# Tuning a minibinder against a CN hydrolase domain

Target, a CN hydrolase domain-containing protein from Betaproteobacteria: MSALPATETRFPGTGCLLCIAAASMANSKLTTHTRTLGPEDLPKLKQQAAELIRKKGAEAVIIEEPLVVSDLPSASQKGPNQSLKDFTALKAKYGVDKLVVFEILFLGMQRSYSSYIPTSDPKATLLGFGYLVNLSNNSFEWFAPVNIVKSSEGAWDEAPAFPGLTNAYYQTVEAGKDAFLKPLAD

Starting minibinder: GYYVEKIRKLAKGDKFKDLLDLLDEALDKGVTFNRYEVVDIINWINDSKLSPKEKTEVLKKLHNAYVPN

This is the structural model for those sequences.
Amino acid sequence: MSALPATETRFPGTGCLLCIAAASMANSKLTTHTRTLGPEDLPKLKQQAAELIRKKGAEAVIIEEPLVVSDLPSASQKGPNQSLKDFTALKAKYGVDKLVVFEILFLGMQRSYSSYIPTSDPKATLLGFGYLVNLSNNSFEWFAPVNIVKSSEGAWDEAPAFPGLTNAYYQTVEAGKDAFLKPLAD
Amino acid sequence: GYYVEKIRKLAKGDKFKDLLDLLDEALDKGVTFNRYEVVDIINWINDSKLSPKEKTEVLKKLHNAYVPN
Repeated sequence: MSALPATETRFPGTGCLLCIAAASMANSKLTTHTRTLGPEDLPKLKQQAAELIRKKGAEAVIIEEPLVVSDLPSASQKGPNQSLKDFTALKAKYGVDKLVVFEILFLGMQRSYSSYIPTSDPKATLLGFGYLVNLSNNSFEWFAPVNIVKSSEGAWDEAPAFPGLTNAYYQTVEAGKDAFLKPLAD
Repeated sequence: GYYVEKIRKLAKGDKFKDLLDLLDEALDKGVTFNRYEVVDIINWINDSKLSPKEKTEVLKKLHNAYVPN
């Protein structure tokens, strides 16, 4: 599992420096609150994944050191189901045949803009990738993008705690966790 | 950048095959995308009218060009 990103707010569609600054100022209380939100059970994904693999009768080893995928060498073999990064050395390094990887690219709130004008309410969002690499040939045995977006069911804009969006955030984390684990549950 | 803007236009036009071809071209030329560019591209692909299978194929290819900050 890659390192978890800090929770943040993003304002897609602003486009210009002044537009970004205006969006940031207009949503500053939300950003302050979002930064207080924690990752919940996401750090436990490795243990939960290992439990699911073991339930299927396979051995599972938890790799405690963080994996930095960008530090892996470039793969020489190219193909539609091949990783560009070469994972194959990890087979000997960890004594495993396959590697499950969870990458979380974004966790927090997004609010869409057209320049200075918001075009949506803020939404809780988790974006990432889950995949299984065959370490003998560097191929993806499965690849699952994770894209969870949840709106507040009630009012979103009740500062300073934003209870509607906070609830949506926790639902997003739970749904994301389920999505990352789903290929292993089958 | 050139590839990011072209990806945006193709995603908004729901151009599945053109997206795959462009990503192949970018990979052949060693083009990479940072985390913020990848997040923007993911949002554009997810907002498109591509099927879930088509979205997965585009995002799998994009993942090969991803380099974190």

The binder's third helix lay against the target's Glu8, Arg10, Leu105 and Leu127. Its fourth helix covered the target's aromatic patch of Phe129, Tyr131, Phe140 and Phe143, beside Glu103, and its tail reached the target's Ser70.

All structures and effects on binding were computed, not measured. Each trial mutated the incumbent, the best design so far.

## Trial 1: R35D, N46L

This third-helix pair was predicted to impair binding and was dropped. Arg35 had formed a salt bridge with the target's Glu8 and a hydrogen bond to its Leu105 backbone. Asp35 made no steady contact, and Glu8 may have repelled it. Leu46 still touched the target's Asn147 but could not hydrogen-bond to it.

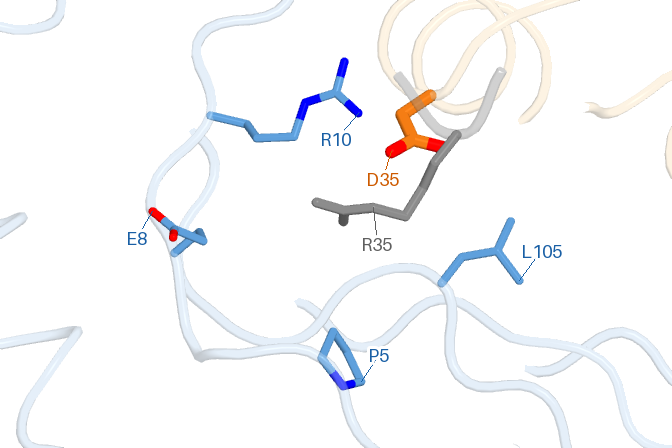
R35D near the target's Glu8 and Leu105, with the old side chain gray, the new one orange and target residues blue. The close-ups each come from a single predicted structure, whose polar contacts are dashed; a bond that most other predictions lack is treated as absent in the text.

## Trial 2: K60E

The fourth-helix charge reversal K60E was predicted to be tolerated, leaving the incumbent in place. Glu60 lost lysine's hydrogen bond to the target's Asn81 but still rested on its Phe140 and Phe143, suggesting that packing mattered more here than charge.

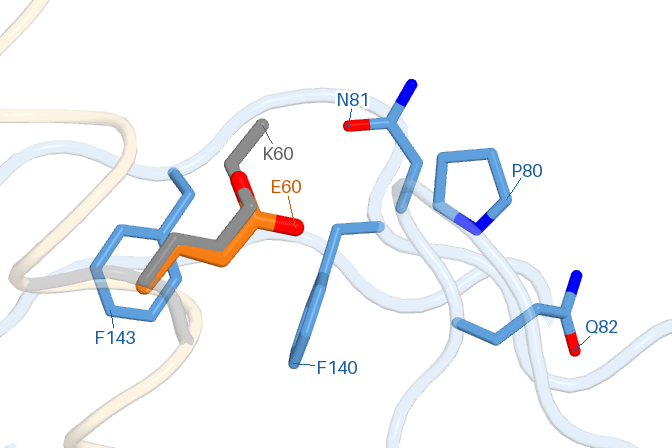
K60E with the target's Asn81, Phe140 and Phe143.

## Trial 3: V39Y, D40Y

These tyrosines were expected neither to help nor to hurt, and were not kept. Tyr39 extended valine's contact with the target's Arg10 to Phe106, Gln110 and Leu127. Tyr40 traded a salt bridge with Arg10 for contact with the target's Pro12. Gain and loss may have cancelled.

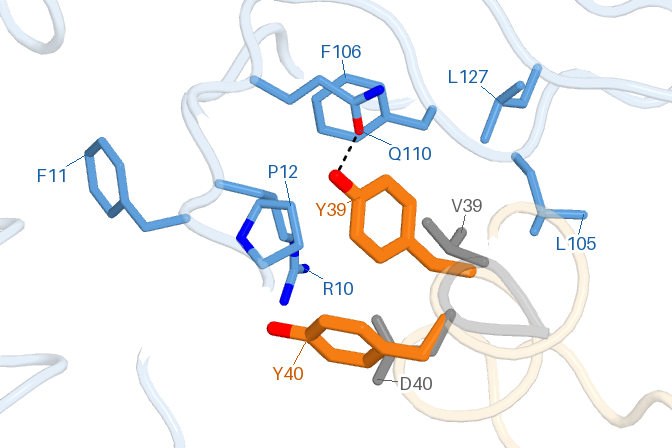
V39Y and D40Y near the target's Arg10, Pro12, Phe106 and Gln110.

## Trial 4: E54Q, H63R

Together, these mutations were predicted to improve binding and gave a new incumbent. His63 had hydrogen-bonded to the target's Glu103 and Tyr131. Arg63 formed a salt bridge with Glu103 while lying against Val69, Phe129 and Phe143. A long, positively tipped side chain plausibly suited this aromatic patch with its acidic edge. Position 54 made no steady contact either way, though its charge change may have contributed.

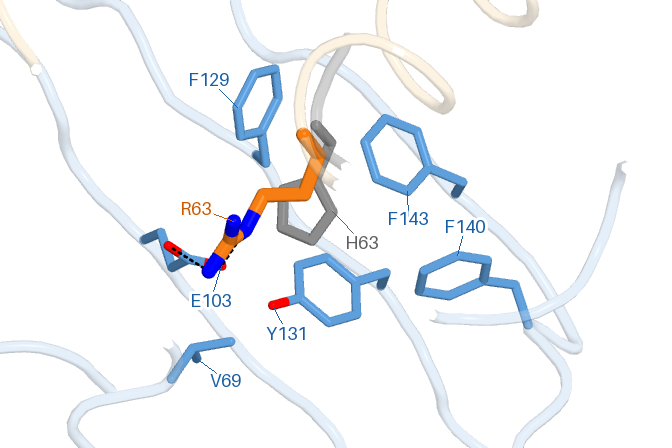
H63R among the target's Val69, Glu103, Phe129 and Phe143.

## Trial 5: I42M

I42M was predicted to be advantageous and was carried forward. Like isoleucine, Met42 lay against the target's Leu127 and Phe129, but it also reached Gly128 between them. The flexible, unbranched chain probably fitted this strand more closely.

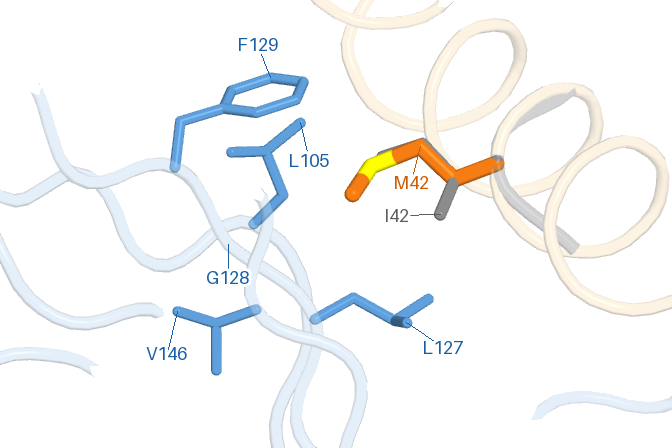
I42M over the target's Leu127, Gly128 and Phe129.

## Trial 6: V39I, K60F, N64Q

This trio was expected to help, and the incumbent took all three mutations. Ile39 kept valine's target partners, Arg10, Leu105 and Phe106. Phe60 gave up the hydrogen bond to the target's Asn81 and set a ring against Phe140 and Phe143. Gln64 retained the hydrogen bond to the target's Gln82 backbone, lost that to Leu84, and reached Phe140. Fuller nonpolar packing may explain the gain, but no mutation was isolated.

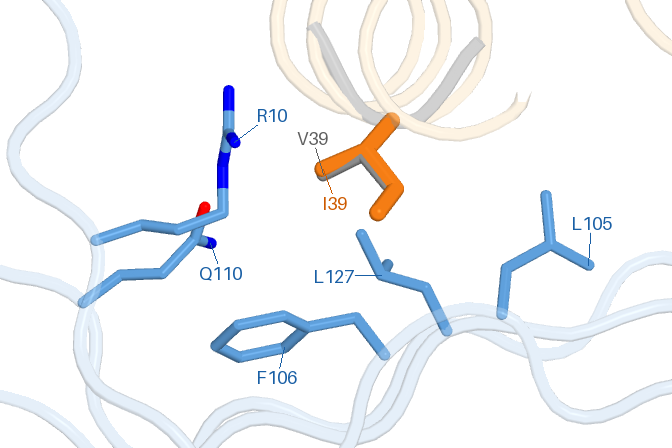
V39I beside the target's Arg10, Leu105 and Phe106.

## Trial 7: T56F, F60H, N69L

The combination was predicted to impair binding severely and was discarded. Phe56 added the target's Phe143 to threonine's contact with Pro145. His60 hydrogen-bonded to the target's Asn81 but lost Phe140, and Leu69 merely grazed the target's Ser70. Poorer cover of the aromatic patch may have contributed, though the contacts hardly explained so large a drop.

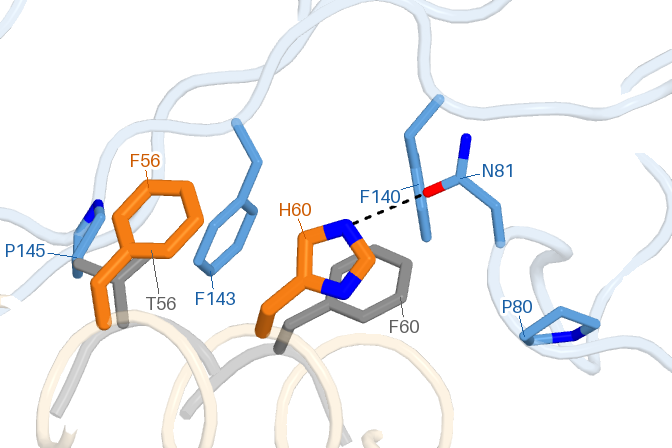
F60H and T56F near the target's Asn81, Phe140, Phe143 and Pro145.

## Trial 8: N46F

N46F was predicted to leave binding about the same, so the incumbent stood. Phe46 exchanged a hydrogen bond with the target's Asn147 for broader packing across Leu127, Pro145 and Asn147, apparently an even trade.

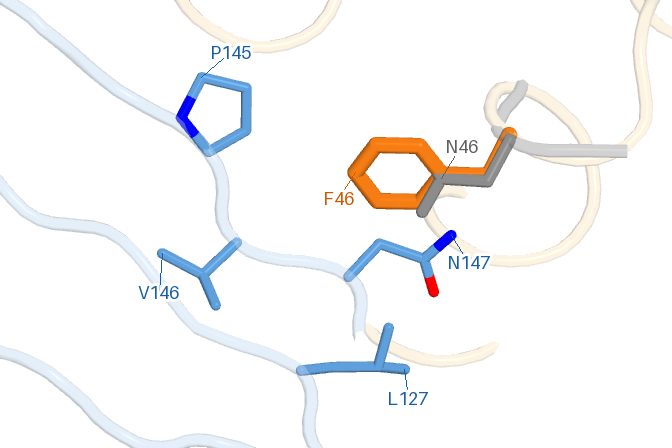
N46F against the target's Leu127, Pro145 and Asn147.

## Trial 9: R35A

Trimming Arg35 to alanine was predicted to be tolerated but was not adopted. The links to the target's Glu8 and Leu105 vanished, as did the binder's Tyr36 contacts with Glu8 and Arg10. The salt bridge thus seemed dispensable, and trial 1 more likely suffered from the added negative charge or from Leu46.

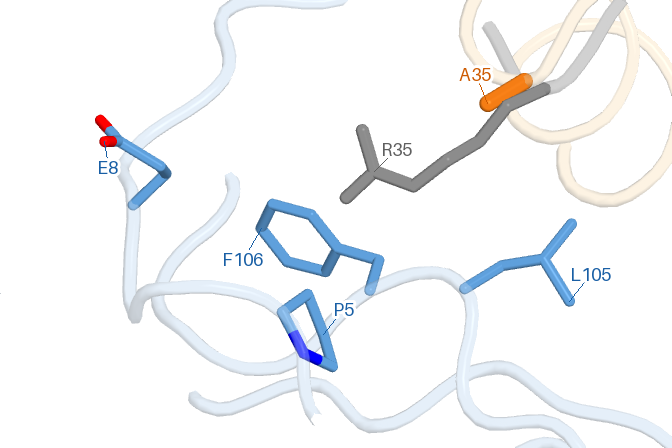
R35A near the target's Glu8 and Leu105.

## Trial 10: R63Y, Q64S, P68T

These mutations were expected to preserve binding, and the incumbent stayed. Tyr63 replaced the salt bridge with hydrogen bonds to the target's Glu103 and Tyr131 while still covering Phe129 and Phe143. Ser64 kept only its contact with the target's Leu84, which Thr68 also touched in place of Ser70. A large side chain with a polar tip seemed to serve at position 63 even without a charge.

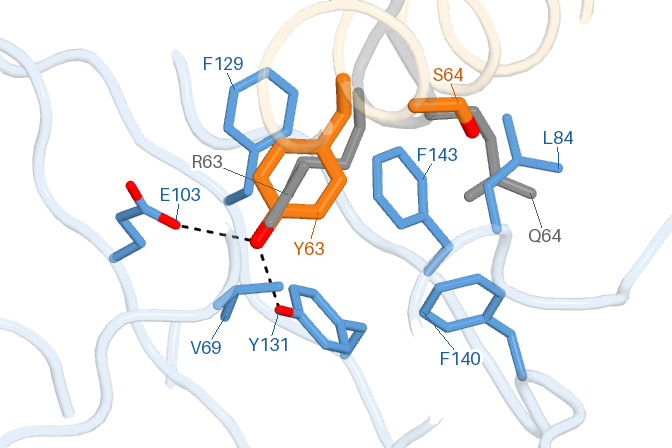
R63Y and Q64S with the target's Leu84, Glu103, Phe129 and Tyr131.

## Trial 11: D40E, N43I, N46T

This third-helix set was predicted to be damaging and was rejected. Glu40 maintained the salt bridge to the target's Arg10, and Thr46 the hydrogen bond to its Asn147. Ile43 lost asparagine's hydrogen bond to the target's Gln110 and touched Leu127 instead, making it the likeliest, though unproven, cause.

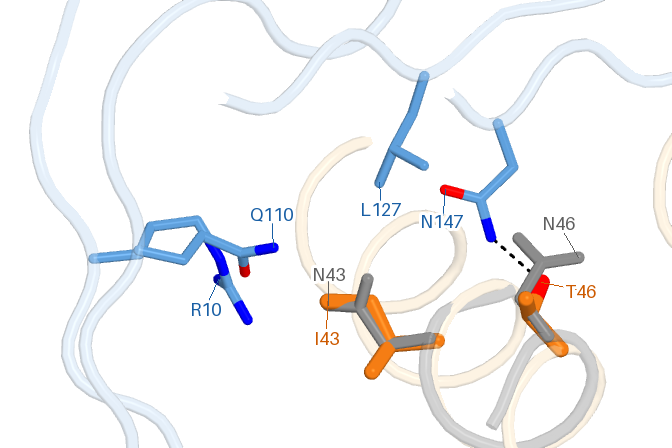
N43I and N46T near the target's Gln110, Leu127 and Asn147.

## Trial 12: R35S, M42A, Q64N

Shortening these side chains was expected to hurt badly, so none was kept. Ser35 and Ala42 made no steady target contact, and Asn64 held the target's Gln82 and Leu84 but lost Phe140. Since Ala35 had been tolerated, uncovering the target's Leu127 and Phe129 at position 42 was probably the main cost.

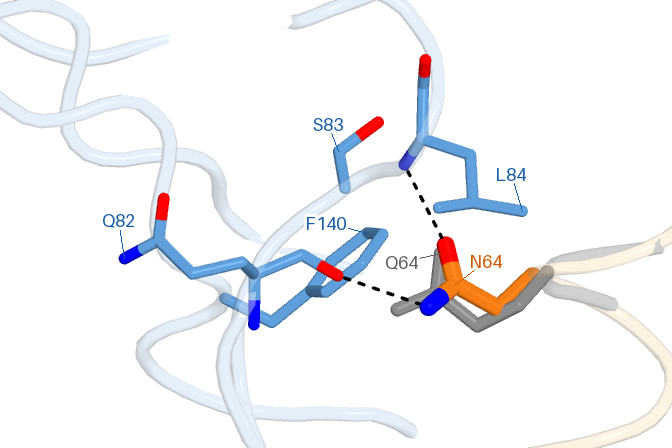
Q64N beside the target's Gln82, Leu84 and Phe140.

## Trial 13: N46F, V67K, P68D

Jointly, these were predicted to improve binding and produced a new incumbent. Phe46 packed as in trial 8, and Lys67, like valine, only brushed the target's Ser70. Pro68 had simply rested on Ser70, whereas Asp68 hydrogen-bonded to its side chain and to the target backbone at Val69 and Ser70. The binder's Asn69 also gained a hydrogen bond to the target's Asp71. Since N46F alone had been neutral, anchoring the tail probably helped, despite Asp68 lying near the target's like-charged Glu103.

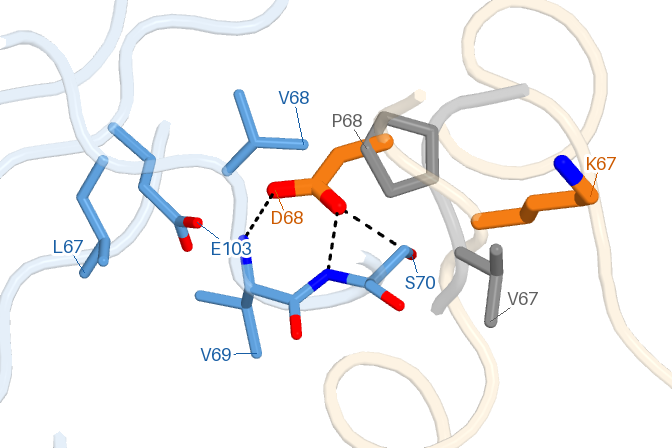
P68D and V67K beside the target's Val68, Val69, Ser70 and Glu103.

## Trial 14: F60H, R63T, Q64M

A large loss of binding was predicted for this set, and it was abandoned. Thr63 still touched the target's Phe129 and Phe143 but lost Val69, Glu103 and Tyr131. Met64 could not replace glutamine's hydrogen bonds to the target backbone, while His60 put a more polar ring on the target's Phe140 and Phe143. The binder's Asp68 also lost contacts, so the damage may have spread to the tail.

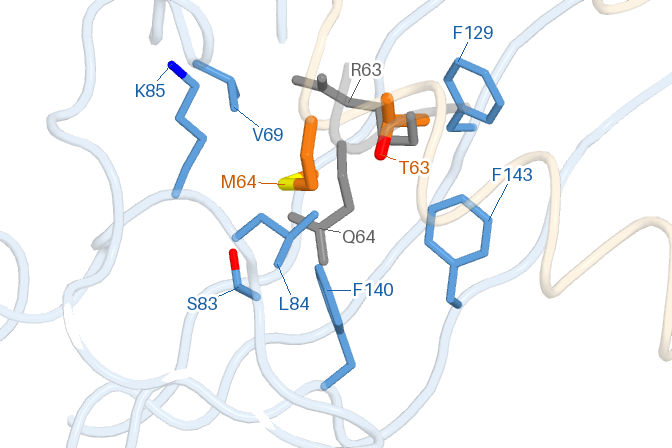
Q64M and R63T near the target's Val69, Leu84, Phe129 and Phe143.

## Trial 15: I39T, K67M

The pair was expected to hurt and was set aside. The smaller, polar Thr39 kept the target's Phe106 and gained Leu127 but lost Arg10 and Leu105. Met67 settled against the target's Ser70 and Lys85, while the binder's Asp68 lost its hydrogen bond to the target's Val69. Either change could have been responsible.

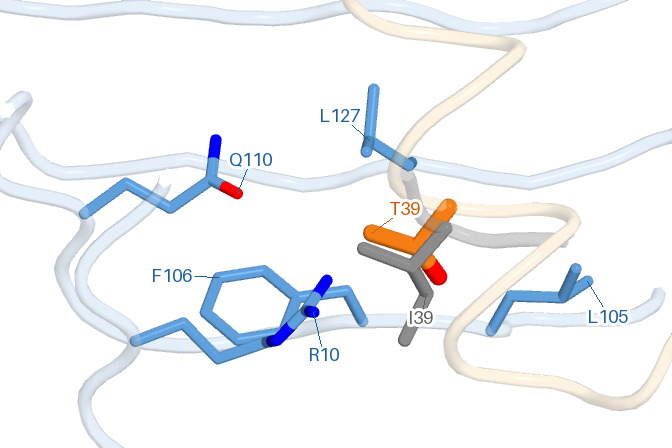
I39T among the target's Arg10, Leu105, Phe106 and Leu127.

## Trial 16: F46N, R63H

Restoring these starting residues was predicted to impair binding, so the incumbent remained. Asn46 touched only the target's Asn147. His63 made hydrogen bonds in place of the salt bridge to the target's Glu103, and both it and the binder's Asp68 lost the target's Val69. Arg63 may have supported the tail by offsetting the negative charges of Asp68 and Glu103.

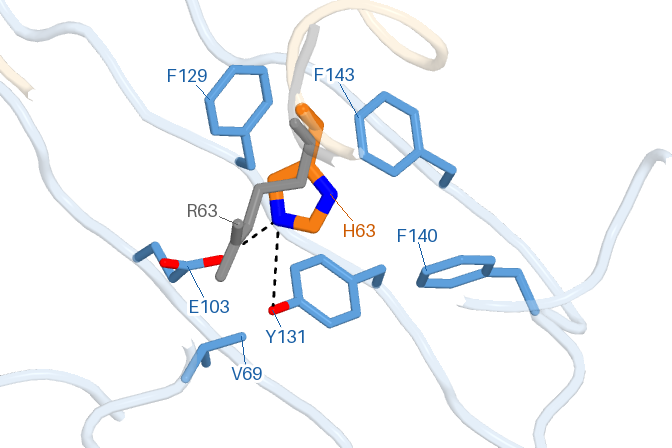
R63H with the target's Val69, Glu103, Phe129 and Tyr131.

## What the target wants

The best design came from trial 13 and carried V39I, I42M, N46F, E54Q, K60F, R63R's parent change H63R, N64Q, V67K and P68D. It was predicted to bind far better than the start, with a confidently modelled interface.

Final sequence: GYYVEKIRKLAKGDKFKDLLDLLDEALDKGVTFNRYEVIDIMNWIFDSKLSPKQKTEVLFKLRQAYKDN

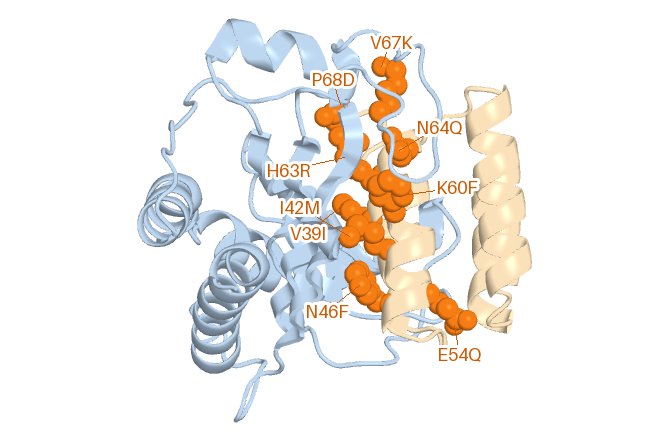
The final complex, with the target pale blue, the binder pale orange and the changed side chains as orange spheres.

On the binder's third helix, the predictions favored methionine at 42, over the target's Leu127 and Phe129. Nonpolar residues at 39 and 46 and a hydrogen-bonding Asn43 accompanied it, while Arg35 appeared optional. On the fourth helix, they favored phenylalanine at 60 against the target's aromatic patch, a long cation at 63 reaching its Glu103, and glutamine at 64 for its loop backbone. In the tail, they favored Asp68 bonding to the target's Val69 and Ser70.

They argued against small residues at 42 or 63, histidine at 60, an acid at 35 and isoleucine at 43, although each of these was tried only alongside other mutations.